Fitting a minibinder to a PaaD-like protein

How does a small protein settle onto a surface that is partly greasy and partly charged? Hydrophobic side chains gain from being covered, while charged ones give up water reluctantly and need a partner in return. Both kinds sit close together on our target, a PaaD-like (DUF59) protein from Arcticibacter involved in iron-sulfur cluster assembly. Nothing here has been tested at the bench: the structures and all effects on binding are computed predictions.

The target sequence is: MKEFDIRDQSSFKELEIIENLRTVLDPELQINVIDMGLIYHIDLSEELRIRIEMTLSSSHCPMGEAILQSVKNCLEEAYPGYEVVVDLVWEPNWTYENITEEGRRQLGR

We start from this 85-residue minibinder: SLSREEKVRRGLEELRREAQKHPRRKKILNIVIDQLIELLKAIEGGDDEDYEELKEILENNIAVMSENRRDIKEEIQRILDELNQ

Co-folded model of the target and the binder:
């Protein structure tokens, strides 16, 4: 099965957003937010609006607001004219199991 | 002096080289390359409805690409324009 359907326009927008988000790093581990498994949902159902549901690796992270703002800034710069909304969610709770295979490689595993 | 098909093929080869040079661009470029190949197949098979459907999809994908990738967007558009001749 192909991972991407070349005839599905909505899948392409999501992939573009994901590739841009790979430039946003978690400051503690220096792993991007995609490979950290922090991004839970990308909602493109509304015109010219990108809504990101994401979490943080700890509710006690002092850099949490900065990470959320970095995600917002990243997408606003990439997609001028879009309204970008970043929603912090805690369910499901993030665990180290959320880290992707590539993220684990960067950690030295 | 080059035929339309040869110009398109060379453009696709250039996109493939860009994909190999830039890991951050590779996934997006490979999708576009596959779409361009399907457009060429639709032309060769005389399937005008499939061509128009794929062309509209590709044009929309070009439009949603990040503005930080304008050089890539322009290269893809040039290849698409060649196919339309």
């Amino acid at each position: 099965m192909k991972e991407f359907d070349i005839r599905d326009q909505s899948s392409f927008k999501e992939l573009e957003i994901i590739e841009n988000l790979r430039t946003v790093l978690d400051p503690e581990l220096q792993i991007n937010v995609i490979d950290m498994g922090l991004i839970y949902h990308i909602d493109l159902s509304e015109e010219l609006r990108i809504r990101i549901e994401m979490t943080l690796s700890s509710s006690h992270c002092p850099m949490g607001e900065a990470i959320l703002q970095s995600v917002k800034n990243c997408l606003e710069e990439a997609y001028p004219g879009y309204e970008v909304v970043v929603d912090l969610v805690w369910e499901p709770n993030w665990t180290y199991e959320n880290i992707t295979e590539e993220g684990r490689r960067q950690l030295g595993r | 002096s080059l035929s339309r098909e040869e110009k398109v093929r060379r453009g696709l080869e250039e996109l493939r080289r860009e994909a190999q040079k830039h890991p951050r661009r590779k996934k997006i470029l490979n999708i576009v390359i596959d779409q361009l190949i399907e457009l060429l197949k639709a032309i060769e098979g005389g399937d005008d409805e499939d061509y128009e459907e794929l062309k509209e999809i590709l044009e929309n994908n070009i439009a949603v690409m990040s503005e930080n990738r304008r050089d890539i967007k322009e290269e893809i558009q040039r290849i698409l324009d060649e196919l339309n001749q």

The binder's second helix lies against the target's Phe4, Ile6, Phe12 and Leu15. Its third helix passes the target's Arg7, Gln9 and Phe12, and the loop that follows reaches toward the target's Glu16, Ala78 and Pro80. Every mutation is in the binder, and each candidate is built on the running best and compared with it.

We begin in the second helix with p.Ile31Leu + p.Asp34Tyr. Ile31 rests on the target's Phe4 and Phe12, while Asp34 only grazes its Ile6. The pair outperforms the starting design in silico by a wide margin and becomes the running best. Leu31 keeps both phenylalanines and adds the target's Leu15, and Tyr34 covers Phe4 and Ile6. Nearby, binder Gln35 loses a backbone hydrogen bond to Ile6 but gains contact with Phe4, and binder Ile28 lets go of Phe12 and Leu15. Better coverage of the hydrophobic patch probably explains the gain, though we cannot divide the credit between the mutations.

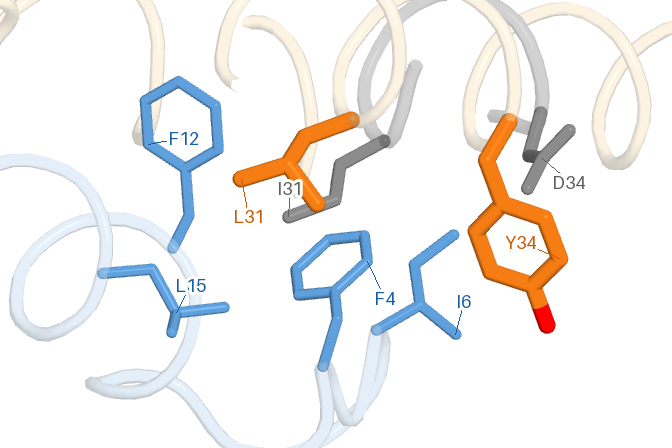
The old side chains of p.Ile31Leu + p.Asp34Tyr are gray and the new ones orange, with target residues Phe4, Ile6, Phe12 and Leu15 in blue. The close-ups each come from a single predicted structure, whose polar contacts are dashed; the text counts only contacts that most of the models share.

Next is p.Ile28Glu, in the same helix, where the isoleucine lies against the target's Glu16 and Glu19. Predicted affinity decreases sharply. The model finds no convincing placement for the binder, plausibly because a new carboxylate would face acidic neighbors.

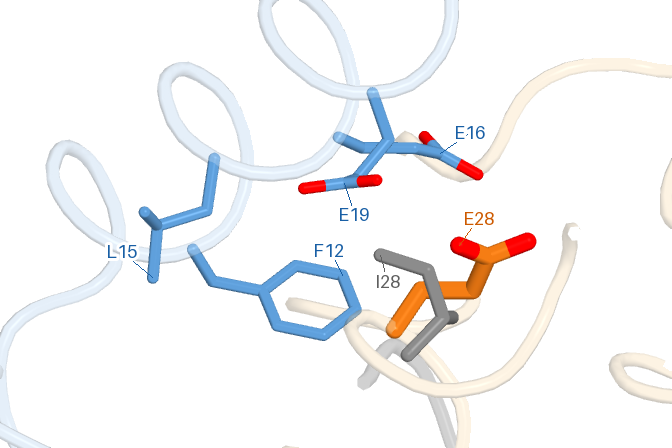
p.Ile28Glu is shown with target residues Phe12, Leu15, Glu16 and Glu19.

In the loop we try p.Met65Lys + p.Ser66Gln. Met65 touches the target's Phe12 and Glu16. Ser66 hydrogen-bonds to Glu16 through backbone, also bonds to the target's Asn20, and sits against its Tyr79. The calculation strongly disfavors this candidate, and no reliable pose emerges. Either a charge beside Phe12 or extra bulk at the serine could be responsible.

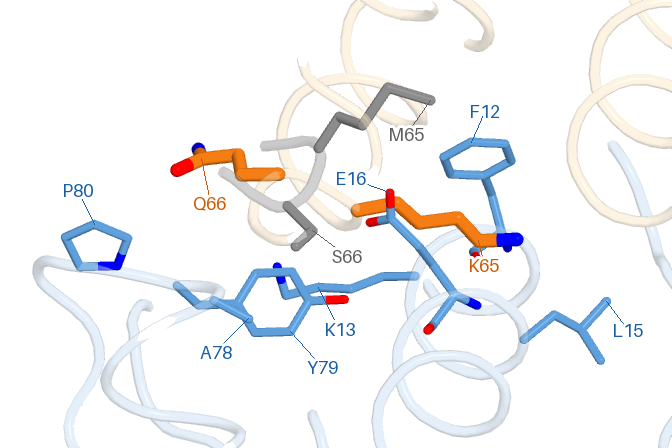
p.Met65Lys + p.Ser66Gln is overlaid on the earlier design's pose, near target residues Phe12, Glu16 and Tyr79.

Now consider p.Asn61Arg, in the third helix, where the asparagine leans on the target's Phe12. This is expected to be a much weaker binder. Its position on the target becomes uncertain, perhaps because a long, charged side chain cannot fit beside the ring.

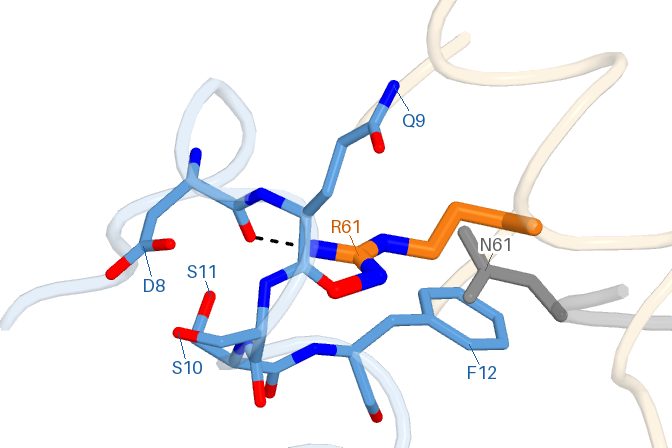
p.Asn61Arg appears with target residues Asp8, Gln9, Ser10, Ser11 and Phe12.

Back in the second helix, p.Gln35Ser replaces a glutamine that spans the target's Phe4 and Ile6. The candidate underperforms in silico. Serine still meets Ile6 but misses Phe4, and binder Val32 loses touch with Phe12. Glutamine's length seems to supply useful packing, even though its tip is polar.

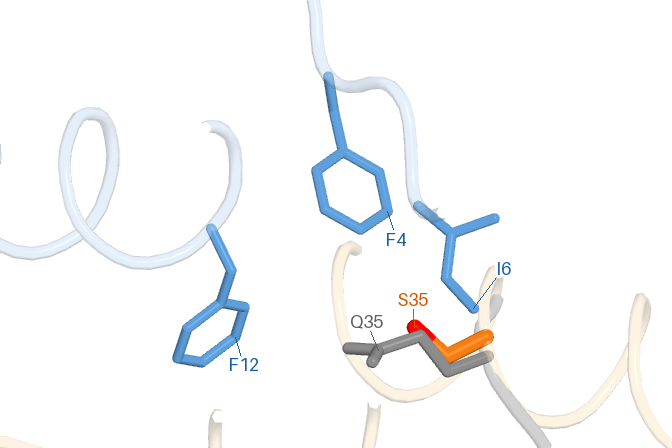
p.Gln35Ser is drawn beside target residues Phe4, Ile6 and Phe12.

With p.Asn61Ile, we return to the asparagine on the target's Phe12. Predicted affinity falls steeply, and the complex cannot be modelled with confidence. Isoleucine is uncharged, so charge cannot be the whole problem at this position. Its branched shape may fit poorly.

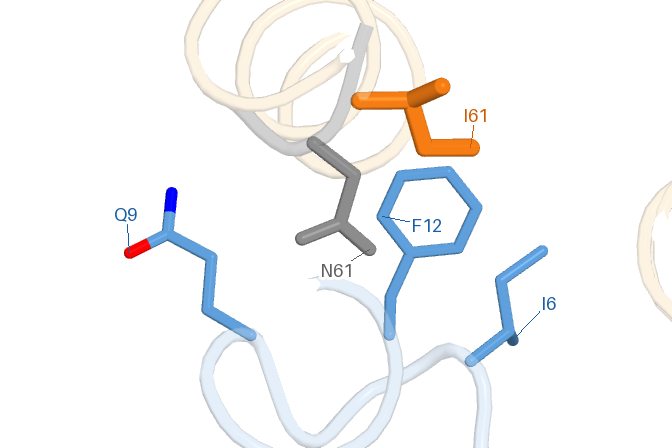
p.Asn61Ile is shown with target residues Ile6, Gln9 and Phe12.

The mutation p.Lys27Leu changes a second-helix lysine that touches the target's Met1 and Glu19 and lies near the like charge of its Arg22. Predicted affinity is essentially unchanged, so the running best stays. Leucine keeps the same packing partners, which suggests that the positive charge has little net effect here.

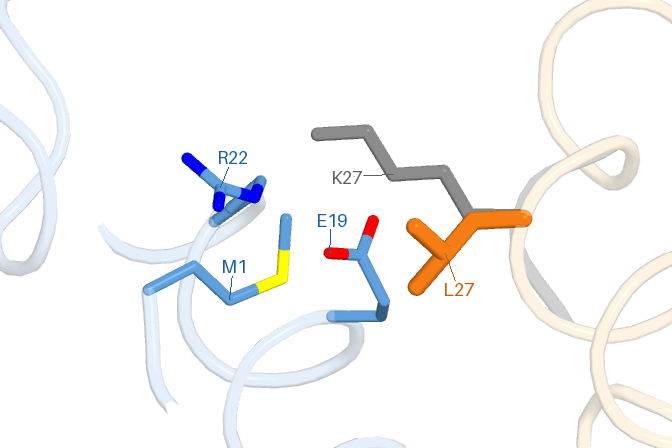
p.Lys27Leu appears with target residues Met1, Glu19 and Arg22.

In the third helix, p.Asp50Glu lengthens a side chain that forms a salt bridge with the target's Arg7. The calculation favors it, and Glu50 joins Leu31 and Tyr34 in the running best. The bridge persists, and over in the loop, binder Ser66 and Arg69 now pack against the target's Glu16. The extra methylene may let the binder settle more comfortably while holding Arg7, although the contacts do not establish that link.

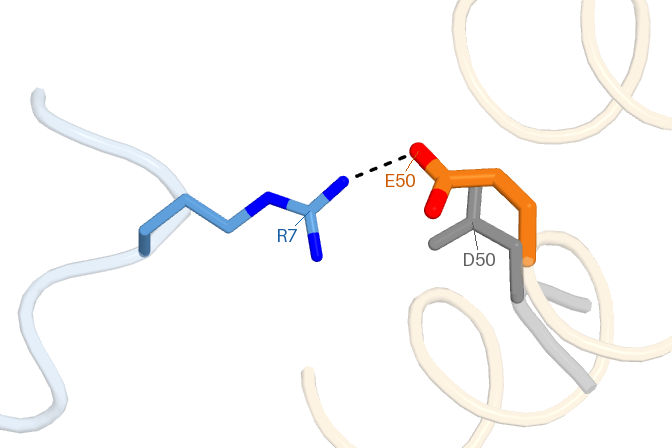
p.Asp50Glu is drawn with target residue Arg7.

What about p.Asn61Leu, again at the asparagine next to the target's Phe12? It underperforms badly in silico, with no dependable binding arrangement. Arginine, isoleucine and leucine all fare poorly, so this spot may need asparagine's compact, polar amide. The contact with Phe12 does not by itself explain such selectivity.

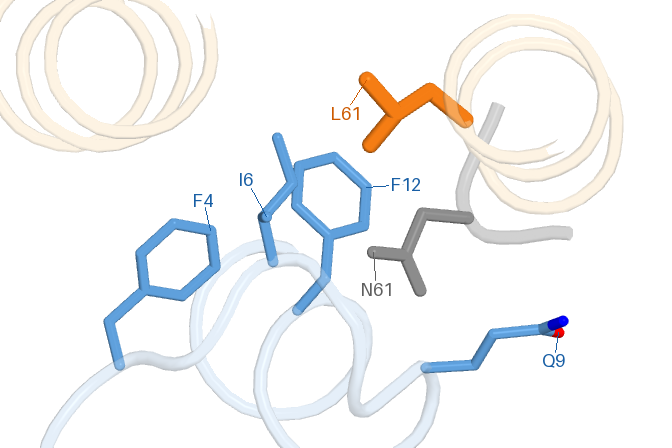
p.Asn61Leu is shown among target residues Phe4, Ile6, Gln9 and Phe12.

The pair p.Gln35Val + p.Glu38Val alters the second helix, where Gln35 touches the target's Phe4 and Ile6, and Glu38 also touches Ile6. We expect a far weaker binder from the calculation, which cannot settle on a pose. Valine has less reach and is less suited to helices than either original residue. Lost reach would echo the serine at position 35, but neither valine is tested alone.

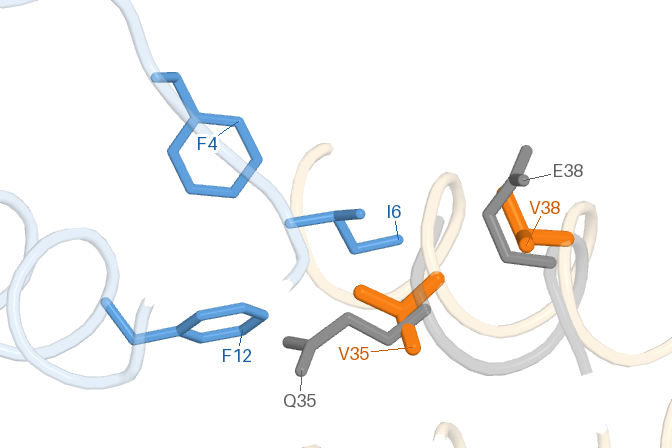
p.Gln35Val + p.Glu38Val appears with target residues Phe4, Ile6 and Phe12.

Then comes p.Leu31Lys, at the leucine nestled among the target's Phe4, Phe12 and Leu15. Predicted affinity drops a long way, and the model loses confidence in the interface. The likely cost is burying a charged amine among side chains that offer no countercharge.

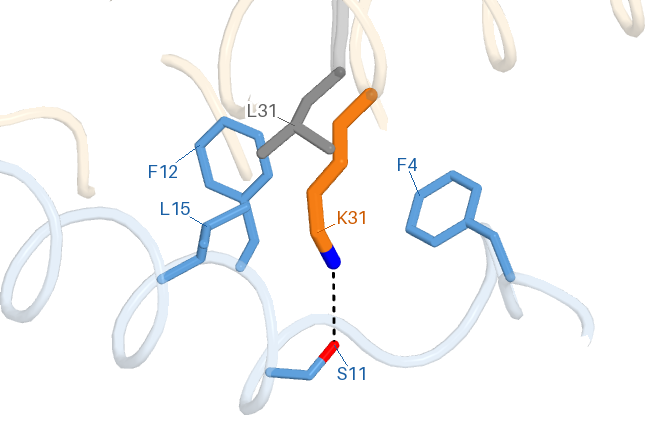
p.Leu31Lys is drawn with target residues Phe4, Ser11, Phe12 and Leu15.

The candidate p.Leu54Met + p.Arg69Pro changes separate regions. Leu54, in the third helix, contacts the target's Ile6. Arg69, in the loop, makes a salt bridge with the target's Glu16 and a hydrogen bond to its Asn20. The combination is heavily disfavored by the calculation and yields no trustworthy complex. Proline cannot make those side-chain bonds and constrains the backbone, so it is a natural suspect, but methionine may contribute.

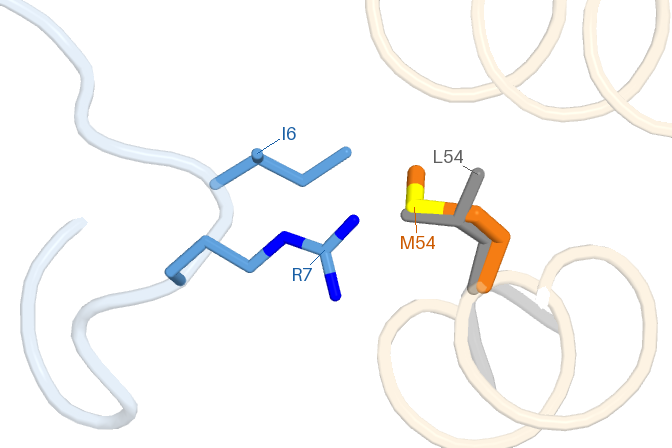
The p.Leu54Met part of this candidate is overlaid on the earlier design's pose, with target residues Ile6 and Arg7.

With p.Leu31Phe, an aromatic ring replaces the leucine that meets the target's Phe4, Phe12 and Leu15. In silico, it greatly underperforms the running best. The ring keeps those partners and adds the target's Ile6 and Ser11, while binder Ile28 regains Phe12 and Leu15 and binder Glu38 pairs with Arg7. However, binder Tyr34 loses Phe4 and Ile6, and Gln35 loses Phe4. The larger residue appears to displace its neighbors, so touching more of the target need not mean fitting it better.

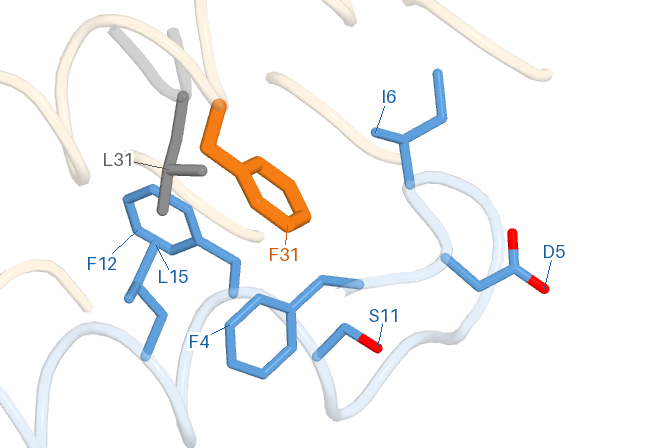
p.Leu31Phe is shown with target residues Phe4, Asp5, Ile6, Ser11, Phe12 and Leu15.

We turn to p.Lys27Glu + p.Glu50Asp. Lys27 lies against the target's Glu19 and near its Arg22, and Glu50 bridges to its Arg7. There is a large decrease in predicted affinity, and the pose is left unresolved. Returning to Asp50 undoes an earlier gain, but designs with that residue have docked before. This points toward Glu27, whose repulsion from Glu19 may outweigh any attraction to Arg22.

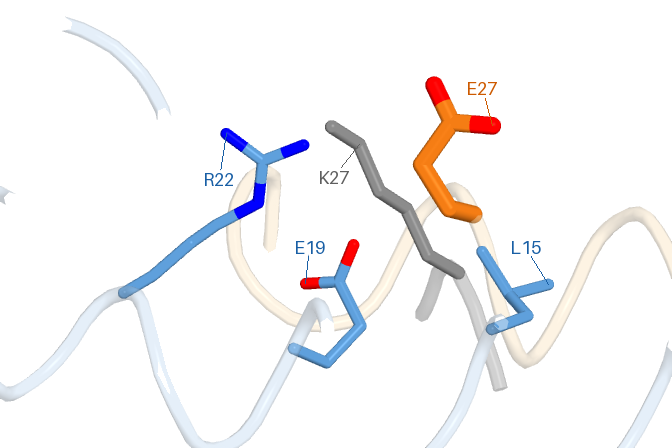
The p.Lys27Glu part of this candidate appears with target residues Leu15, Glu19 and Arg22.

In p.Lys27Asp + p.Met65His, the same lysine beside the target's Glu19 changes along with the loop methionine on its Phe12. The result is expected to be a much weaker binder, and no clear docking geometry appears. An acid near Glu19 is again suspect, but histidine may also be a poor substitute for flexible, nonpolar methionine.

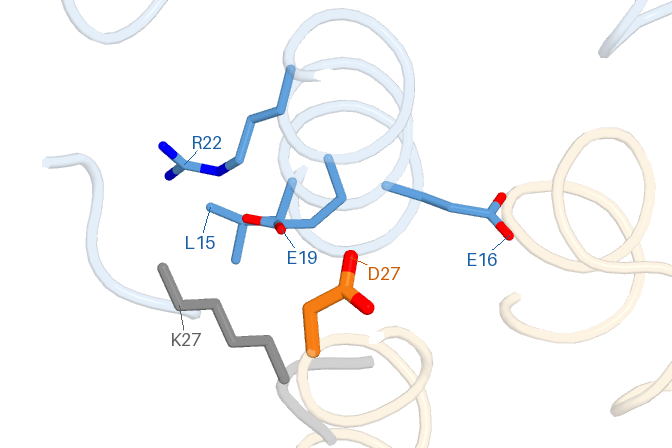
The p.Lys27Asp part of this candidate is overlaid on the earlier design's pose, with target residues Leu15, Glu16, Glu19 and Arg22.

The third-helix mutation p.Ile57Glu replaces a residue that now only brushes the target's Ile6 and Arg7. The calculation disfavors it strongly and cannot place the binder securely. Such light contacts do not explain so large an effect. Isoleucine may support the binder's own helix packing, or the site may be too sheltered for a charge.

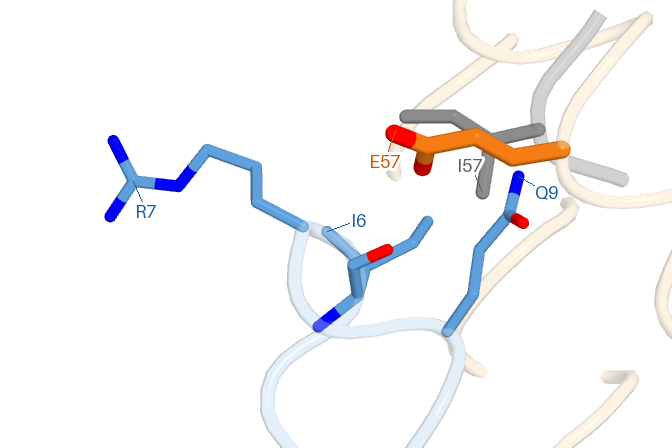
p.Ile57Glu is drawn with target residues Ile6, Arg7 and Gln9.

Now p.Met65Trp changes the loop methionine alone, where it rests on the target's Phe12. Predicted affinity decreases greatly, and the binding mode is uncertain. A rigid indole may not fit where methionine can bend. The lysine and histidine candidates are consistent with a need for a pliable, nonpolar chain, although both carry another mutation.

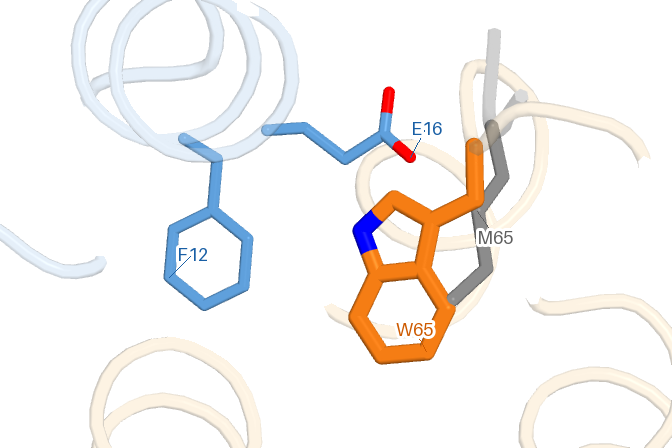
p.Met65Trp is shown with target residues Phe12 and Glu16.

Take p.Glu53Tyr + p.Ser66Tyr. Glu53, in the third helix, forms a salt bridge with the target's Arg7, while Ser66 tucks against its Glu16 and Tyr79, with hydrogen bonds to Glu16 and Asn20. This candidate underperforms severely in silico and has no credible pose. One tyrosine removes a charge pair and the other probably crowds the loop, and we cannot separate their effects.

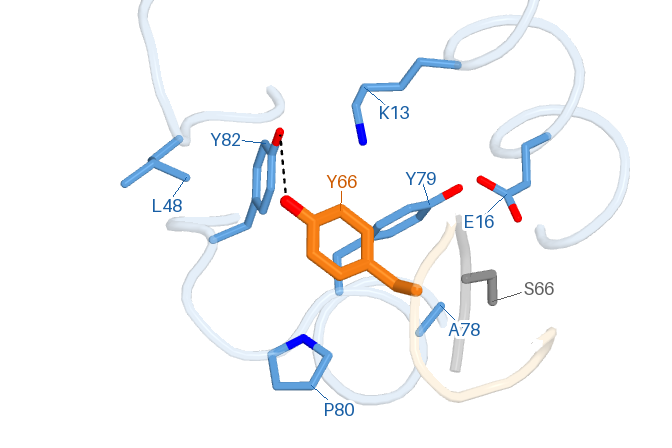
The p.Ser66Tyr part of this candidate appears with target residues including Lys13, Glu16, Ala78, Tyr79 and Pro80.

The best design overall therefore carries p.Ile31Leu + p.Asp34Tyr + p.Asp50Glu. Its interface is modelled with confidence, and it is expected to be a much stronger binder than the starting design.

Its sequence is: SLSREEKVRRGLEELRREAQKHPRRKKILNLVIYQLIELLKAIEGGDDEEYEELKEILENNIAVMSENRRDIKEEIQRILDELNQ

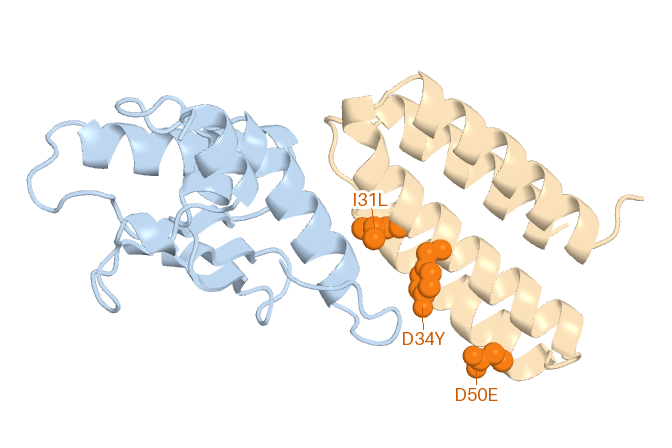
The whole final complex has the target in pale blue and the binder in pale orange, with side chains that differ from the start as orange spheres.

So what does this target want? The predictions favor closely fitted cover for its Phe4, Ile6, Phe12 and Leu15. On the binder, that means leucine at 31, accompanied by tyrosine at 34 and a long glutamine at 35, with Asn61 and flexible Met65 beside Phe12. They favor acids at binder positions 50 and 53 facing the target's Arg7, with glutamate preferred over aspartate at 50. In the binder's loop, the favored design keeps small Ser66 and basic Arg69 against the target's Glu16 and Asn20, although these are only ever changed alongside other residues.

Binder position 27 accepts lysine or leucine about equally. The predictions argue against acids at 28 and 57, and probably at 27, against a charge or a phenyl ring at 31, and against shortening 35. They also disfavor every replacement tried at 61, and tryptophan at 65. Near this target's hydrophobic patch, the calculation favors side chains of suitable size and shape over those that are simply bigger or greasier.